# Mutating a nanobody against a RICIN domain-containing protein

The target is a RICIN domain-containing protein from Streptomyces: WPDNGKSNQHWAFQSTGDGYHTITCVGSGKVLDVAGSSTADGAPVVQSIADGRASQQWQLRPQTGGEFALANRNSGKVLDVKGGSTADGVALIQYRDVGSSNQRWTFQRVTG

The starting nanobody, numbered sequentially along its chain: EVQLVESGGGLVQAGGSLRLSCVASGISASIKYMAWYRQPPGNERDWVATIIDDRIYYADSVKGRFTVSRDNAKNTLYLQMNSLEPEDTATYYCWDMIKEIWGQGTLVTVSS

Predicted complex (target, then binder):
């Protein structure tokens, strides 16, 4: 699938075949998930062993400028980043889509 | 380096209250991007609440009964737990969302 992102994230996307994706974190082999399968704003996004549940499935929603929002299948909320620094890591939550830059992602194809 | 220490756990009757503390210490310690989790006996950790700067988010199971607060001067995060139920029995942890550091936990037992 095409991706020309500006993000330095090391994620592997795998289609579920019905418009959603699992997102595997390359370093751990675990997938992005929402803590407790919560539908609440502010619930942490965590890494879990893949088990097929809806909270581990994300829809890539195209935005302007080659950016995407990542919407959780279970909650309809989008991935949101706080802290914003690669030096110290980031806090990931789900939150309602408000169009902020914290909710927009670009992806760089990794050749390899 | 940052260290998180929880305290205030104990045995309490159903309907009772407890206040937990999480003291953050060390160079660059911060309580701006924190979460409370709990681990019931024999189960995986469950998300309880998230604090992001001045915004606080709760899991549905604790909303209205639990309140997060903090004392910036003491670098301490609090979890006030009211109307406790036996299902709230767990080891409670604070978690630094940026540095991904867990405390050692404090046990709360709610008897019927």
């Amino acid at each position: 699938w095409p991706d020309n992102g500006k993000s330095n994230q090391h994620w592997a996307f795998q289609s579920t075949g019905d418009g959603y994706h699992t997102i595997t974190c390359v370093g751990s082999g675990k997938v992005l998930d929402v803590a407790g399968s919560s539908t609440a704003d502010g619930a942490p996004v965590v890494q879990s062993i893949a088990d097929g549940r809806a909270s581990q499935q994300w829809q890539l929603r195209p935005q302007t400028g080659g950016e995407f929002a990542l919407a959780n299948r279970n909650s309809g909320k989008v991935l949101d980043v706080k802290g914003g620094s690669t030096a110290d890591g980031v806090a990931l939550i789900q939150y309602r889509d408000v169009g902020s830059s914290n909710q927009r992602w670009t992806f760089q194809r990794v050749t390899g | 380096e940052v260290q998180l220490v929880e305290s205030g756990g104990g045995l309490v009757q159903a309907g009772g209250s407890l206040r937990l503390s999480c003291v953050a210490s060390g160079i660059s310690a911060s309580i701006k991007y924190m979460a409370w989790y709990r681990q019931p006996p024999g189960n995986e950790r469950d998300w309880v609440a998230t604090i992001i700067d001045d915004r606080i988010y709760y899991a549905d199971s604790v909303k209205g009964r639990f309140t997060v607060s903090r004392d910036n001067a003491k670098n301490t995060l609090y979890l006030q737990m009211n109307s406790l139920e036996p299902e709230d029995t767990a080891t409670y942890y604070c978690w630094d969302m940026i540095k991904e550091i867990w405390g050692q936990g404090t046990l709360v037992t709610v008897s019927s």

All structures and binding outcomes here are computed predictions, not laboratory measurements.

## T50G + W95K + I98W

The T50G + W95K + I98W change is predicted to hurt binding relative to the starting design, our first reference. In that design, binder Thr50 in CDR2 hydrogen-bonds to the backbone of target Gly42. In CDR3, Ile98 rests against target Asp88 through Ala91, and Trp95 grazes target Pro44. The candidate has no reliable pose, so lost bonding, added bulk and new charge all remain possible causes.

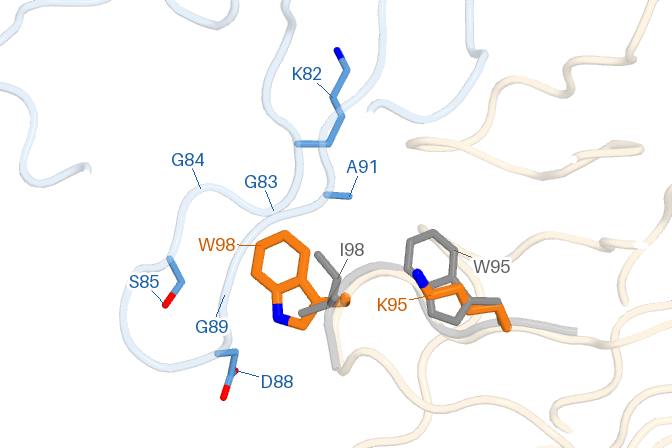
I98W and W95K overlaid on the earlier pose near target Asp88, Gly89 and Ala91, with old side chains gray, new ones orange and target residues blue. The close-ups each come from a single predicted structure, whose polar contacts are dashed; the text goes by what most predictions agree on, which may be fewer bonds.

## D53E + I98T

For binding to the target, D53E + I98T is predicted to be beneficial. Binder Thr98 keeps isoleucine's packing on target Gly89, Val90 and Ala91 and adds a backbone-to-backbone hydrogen bond with Gly89. Its neighbor Lys99 takes over the contact with target Asp88. Binder position 53 makes no steady contact before or after, so the likelier explanation is that the smaller threonine lets CDR3 settle. This candidate becomes the reference.

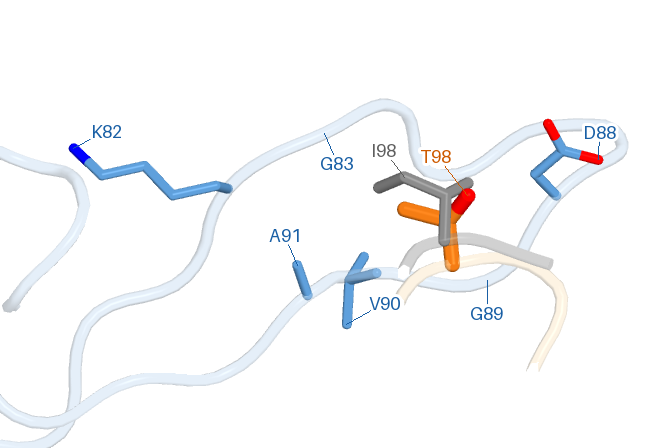
I98T beside target Asp88, Gly89, Val90 and Ala91.

## Y33H + Y57G

The Y33H + Y57G candidate is expected to bind about as strongly as the reference. Binder Tyr33 in CDR1 packs on target Lys82, Gly83 and Ala91, and Tyr57 in CDR2 on target Asp41, Gly42 and Tyr95. Their replacements hardly reach the surface. However, binder Glu53 and Arg55 form salt bridges with target Lys82 and Asp80, respectively, perhaps offsetting the lost packing. The reference stays.

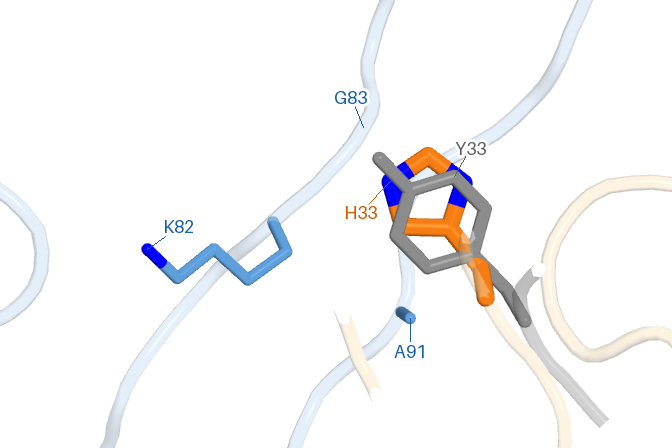
Y33H beside target Lys82, Gly83 and Ala91.

## T50S + Y57M + Y58L

With T50S + Y57M + Y58L, predicted binding deteriorates sharply, and no dependable pose emerges. Serine keeps the hydroxyl that binder Thr50 offers target Gly42 but lacks its methyl group, which may help orient it. Binder positions 57 and 58 also lose their rings, so the blame cannot be assigned.

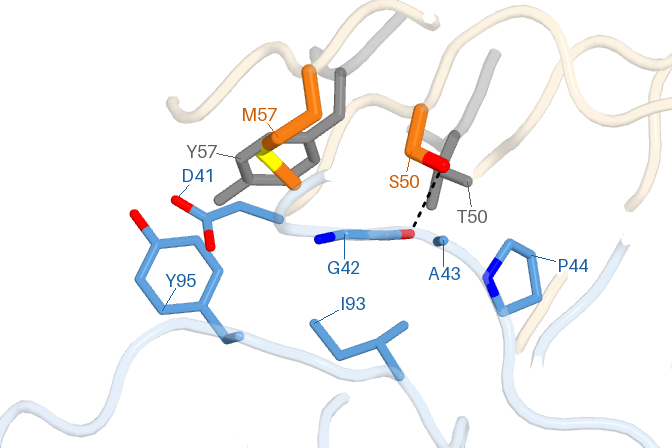
Y57M and T50S near target Asp41, Gly42 and Tyr95.

## Y57S + Y58W

Against the reference, Y57S + Y58W loses on predicted affinity. Binder Ser57 hydrogen-bonds to the backbone of target Asp41, and binder Arg55 to target Tyr95, while Trp58 only brushes target Ala40, as tyrosine did. Meanwhile, the binder's Trp47 loses its packing on target Gly42, and its Lys99 leaves target Asp88. New hydrogen bonds apparently need not repay losses elsewhere.

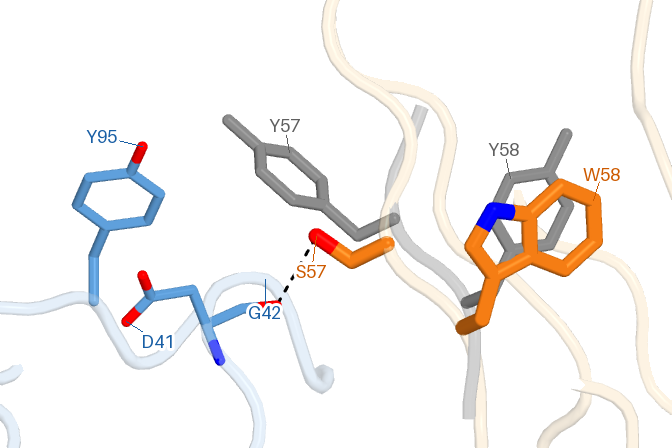
Y57S and Y58W near target Asp41, Gly42 and Tyr95.

## I52W + M97L

The I52W + M97L candidate looks like a much worse binder in the prediction, with no trustworthy pose. In the reference, binder Ile52 lies against target Lys82, and Met97 against target Pro44 and Ala91. Tryptophan may be too large for the first site, or branched leucine may fit the second less well than flexible methionine.

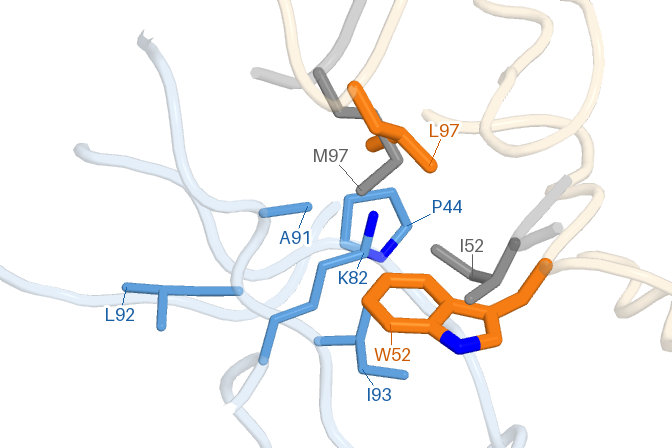
M97L and I52W near target Pro44, Lys82 and Ala91.

## I52V + Y57G + Y58H

The I52V + Y57G + Y58H change helps predicted binding. Binder Val52 keeps the contact with target Lys82 and adds Ala91. Gly57 gives up tyrosine's packing, and His58 only skims target Ala40 and Asp41. Nearby, binder Thr50 now packs on target Gly42, and Glu53 forms a salt bridge with target Lys82. That bridge also appeared in the earlier Y57G candidate, suggesting that removing the ring lets CDR2 reseat. All three mutations enter the reference.

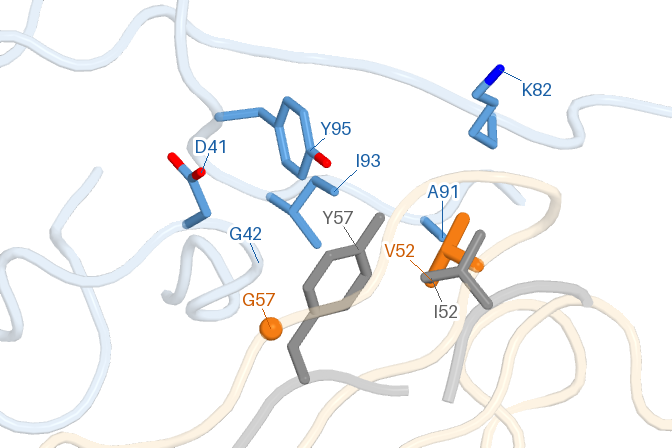
I52V and Y57G near target Asp41, Gly42, Lys82 and Ala91.

## Y33P + G57R

For binding, Y33P + G57R is predicted to be strongly detrimental, and the pose becomes uncertain. Proline removes the binder ring that lies on target Lys82 and Gly83, and it constrains the CDR1 backbone. Arginine at binder position 57 might seem to suit target Asp41, but could instead crowd CDR2.

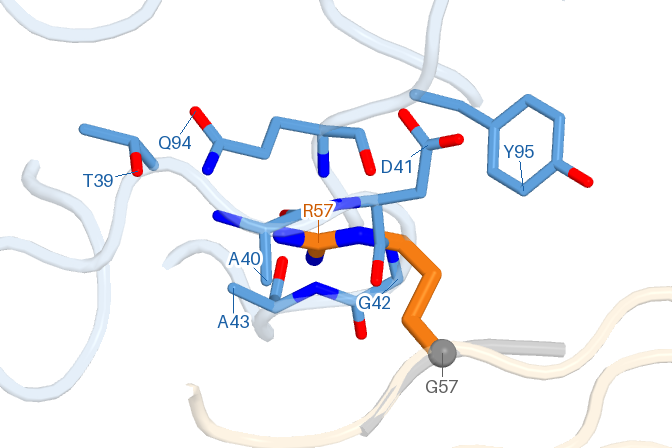
G57R overlaid on the earlier pose near target Asp41, Gly42 and Tyr95.

## I31V + Y33H

The I31V + Y33H candidate seems, by prediction, to bind more strongly than the reference. Binder position 31 has no steady target contact either way. His33 keeps tyrosine's packing on target Gly83 but releases Lys82, and binder Glu53 gains a hydrogen bond to the Gly83 backbone. The smaller ring may make room for the glutamate, although an indirect effect of Val31 is possible. Both mutations are carried forward.

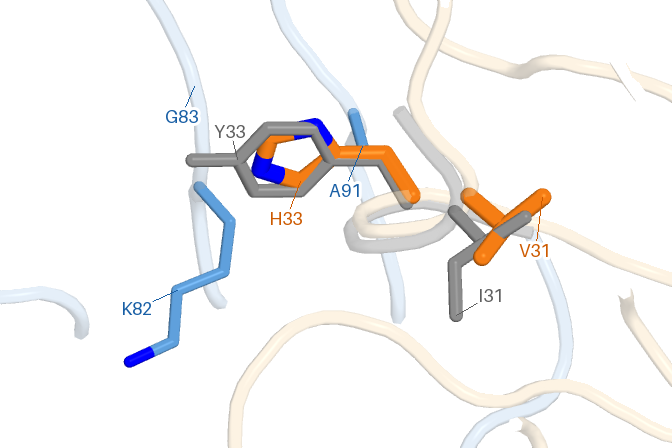
Y33H and I31V, with target Lys82, Gly83 and Ala91.

## E53R + T98V

With E53R + T98V, modelled binding falls steeply. Binder Arg53 still hydrogen-bonds to target Gly83, but puts a positive charge beside target Lys82 in place of a salt bridge. Val98, though shaped like threonine, loses the backbone bond to target Gly89 and the contact with Ala91. Binder Lys99 also loses its salt bridge with target Asp88. Both loops suffer, so either mutation could be responsible.

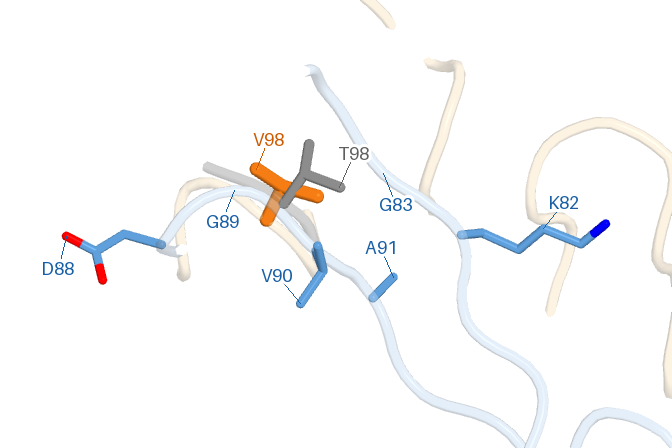
T98V beside target Asp88, Gly89, Val90 and Ala91.

## D54M + K99N

Against the reference, D54M + K99N loses heavily on computed affinity. Binder Asp54 pairs with target Lys82, and binder Lys99 with target Asp88, whereas neither uncharged replacement holds a steady contact. Binder Glu53 also loses its bonds to target Lys82 and Gly83, which suggests that these polar interactions support one another.

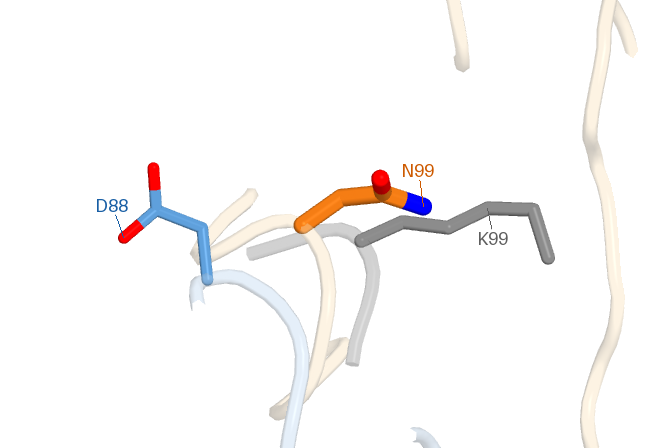
K99N beside target Asp88.

## T50N + D54E

The T50N + D54E candidate looks far worse in the prediction and has no reliable pose. Both mutations seem mild, but asparagine changes the shape that binder position 50 presents to target Gly42, and glutamate lengthens the binder's link from position 54 to target Lys82. Geometry may matter here as much as polarity or charge.

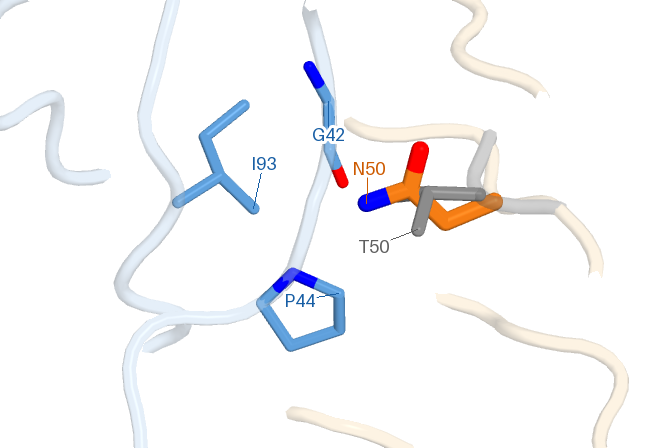
T50N overlaid on the earlier pose near target Gly42, Pro44 and Ile93.

## H58I + M97Y

The H58I + M97Y change is neutral for predicted binding. Binder Tyr97 keeps methionine's contacts with target Pro44 and Ala91 and extends to Ile93, so this nonpolar patch appears to accept a ring. Binder Val52 gains packing on Ala91 while Thr98 loses it, and position 58 remains peripheral. The reference is unchanged.

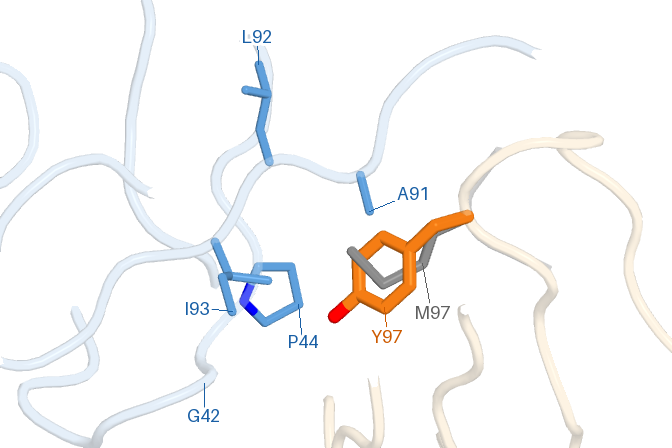
M97Y beside target Pro44, Ala91 and Ile93.

## H33I + K99L

For binding, H33I + K99L is expected to be highly detrimental. No dependable pose is found. Isoleucine replaces the flat binder ring lying on target Gly83, and leucine cannot reproduce binder Lys99's salt bridge with target Asp88. Either loss could plausibly unseat the nanobody.

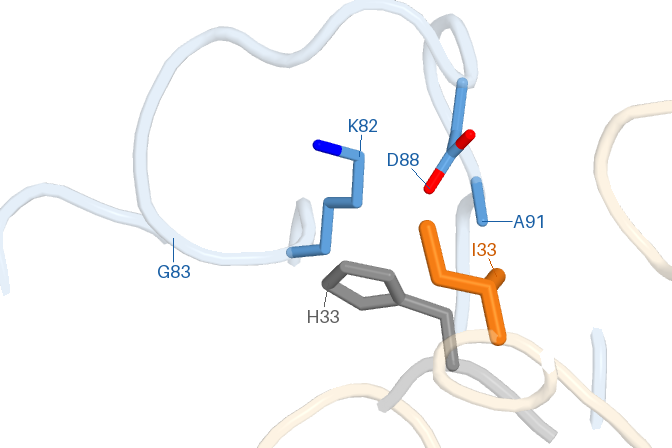
H33I near target Lys82, Gly83 and Ala91.

## T50R + T98F

The T50R + T98F candidate is predicted to bind far less strongly than the reference, again without a credible pose. Both binder threonines sit close to the target backbone, Thr50 at Gly42 and Thr98 at Gly89. Much larger side chains probably obstruct that approach.

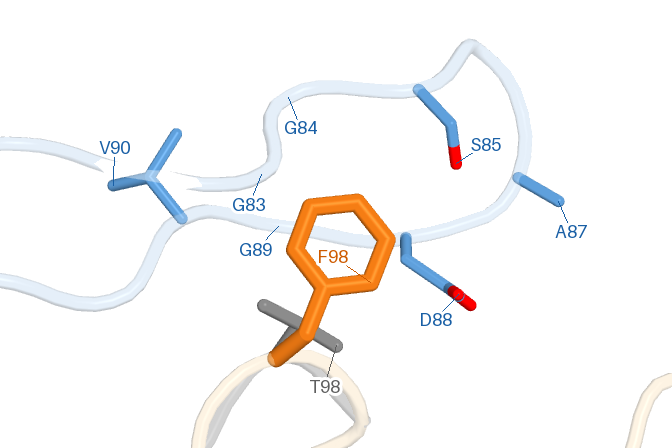
T98F overlaid on the earlier pose near target Asp88, Gly89 and Val90.

## H33D + E53D + H58Y

With H33D + E53D + H58Y, computed binding deteriorates greatly. Binder Asp33 touches target Ala91 instead of Gly83. The shorter Asp53 keeps the salt bridge with target Lys82 but loses the hydrogen bond to Gly83, and binder Asp54 loses its own bridge. Position 58 still hardly touches the target, so insufficient reach or crowded negative charges are likelier causes.

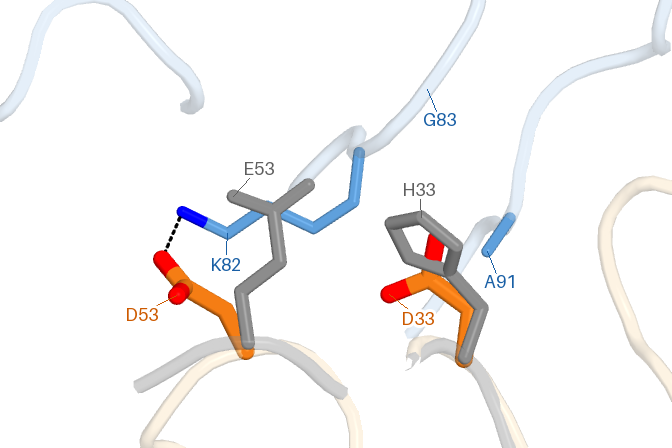
E53D and H33D near target Lys82, Gly83 and Ala91.

## The final design

The best design is the reference reached with I31V + Y33H, which also carries I52V + D53E + Y57G + Y58H + I98T. It has a confidently modelled interface and is predicted to bind far better than the starting nanobody.

Its sequence is: EVQLVESGGGLVQAGGSLRLSCVASGISASVKHMAWYRQPPGNERDWVATIVEDRIGHADSVKGRFTVSRDNAKNTLYLQMNSLEPEDTATYYCWDMTKEIWGQGTLVTVSS

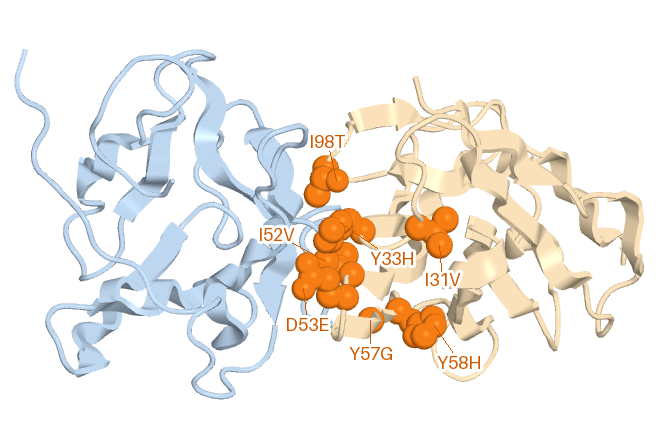
The final complex, with the target pale blue, the binder pale orange and side chains that differ from the start as orange spheres.

## What this target wants from a binder

The predictions favor complementary charges: binder Glu53 and Asp54 against target Lys82, Arg55 against target Asp80, and Lys99 against target Asp88. They also favor close approaches to the target's glycines, with binder Thr50 bonding to Gly42, the Thr98 backbone to Gly89, and Glu53 reaching Gly83 beside a compact His33 ring.

Nonpolar packing completes the modelled interface. Binder framework Trp47 covers the target loop around Ala40 to Pro44, and methionine or tyrosine at binder position 97 covers target Pro44 and Ala91. Small residues, valine and glycine, are favored at binder positions 52 and 57, while position 58 makes little contact.

The predictions argue against replacing binder Thr50, adding bulk at 52 or 98, removing the ring at 33, and neutralizing or reversing the paired charges. Every candidate combines mutations, so these preferences for single positions remain inferences.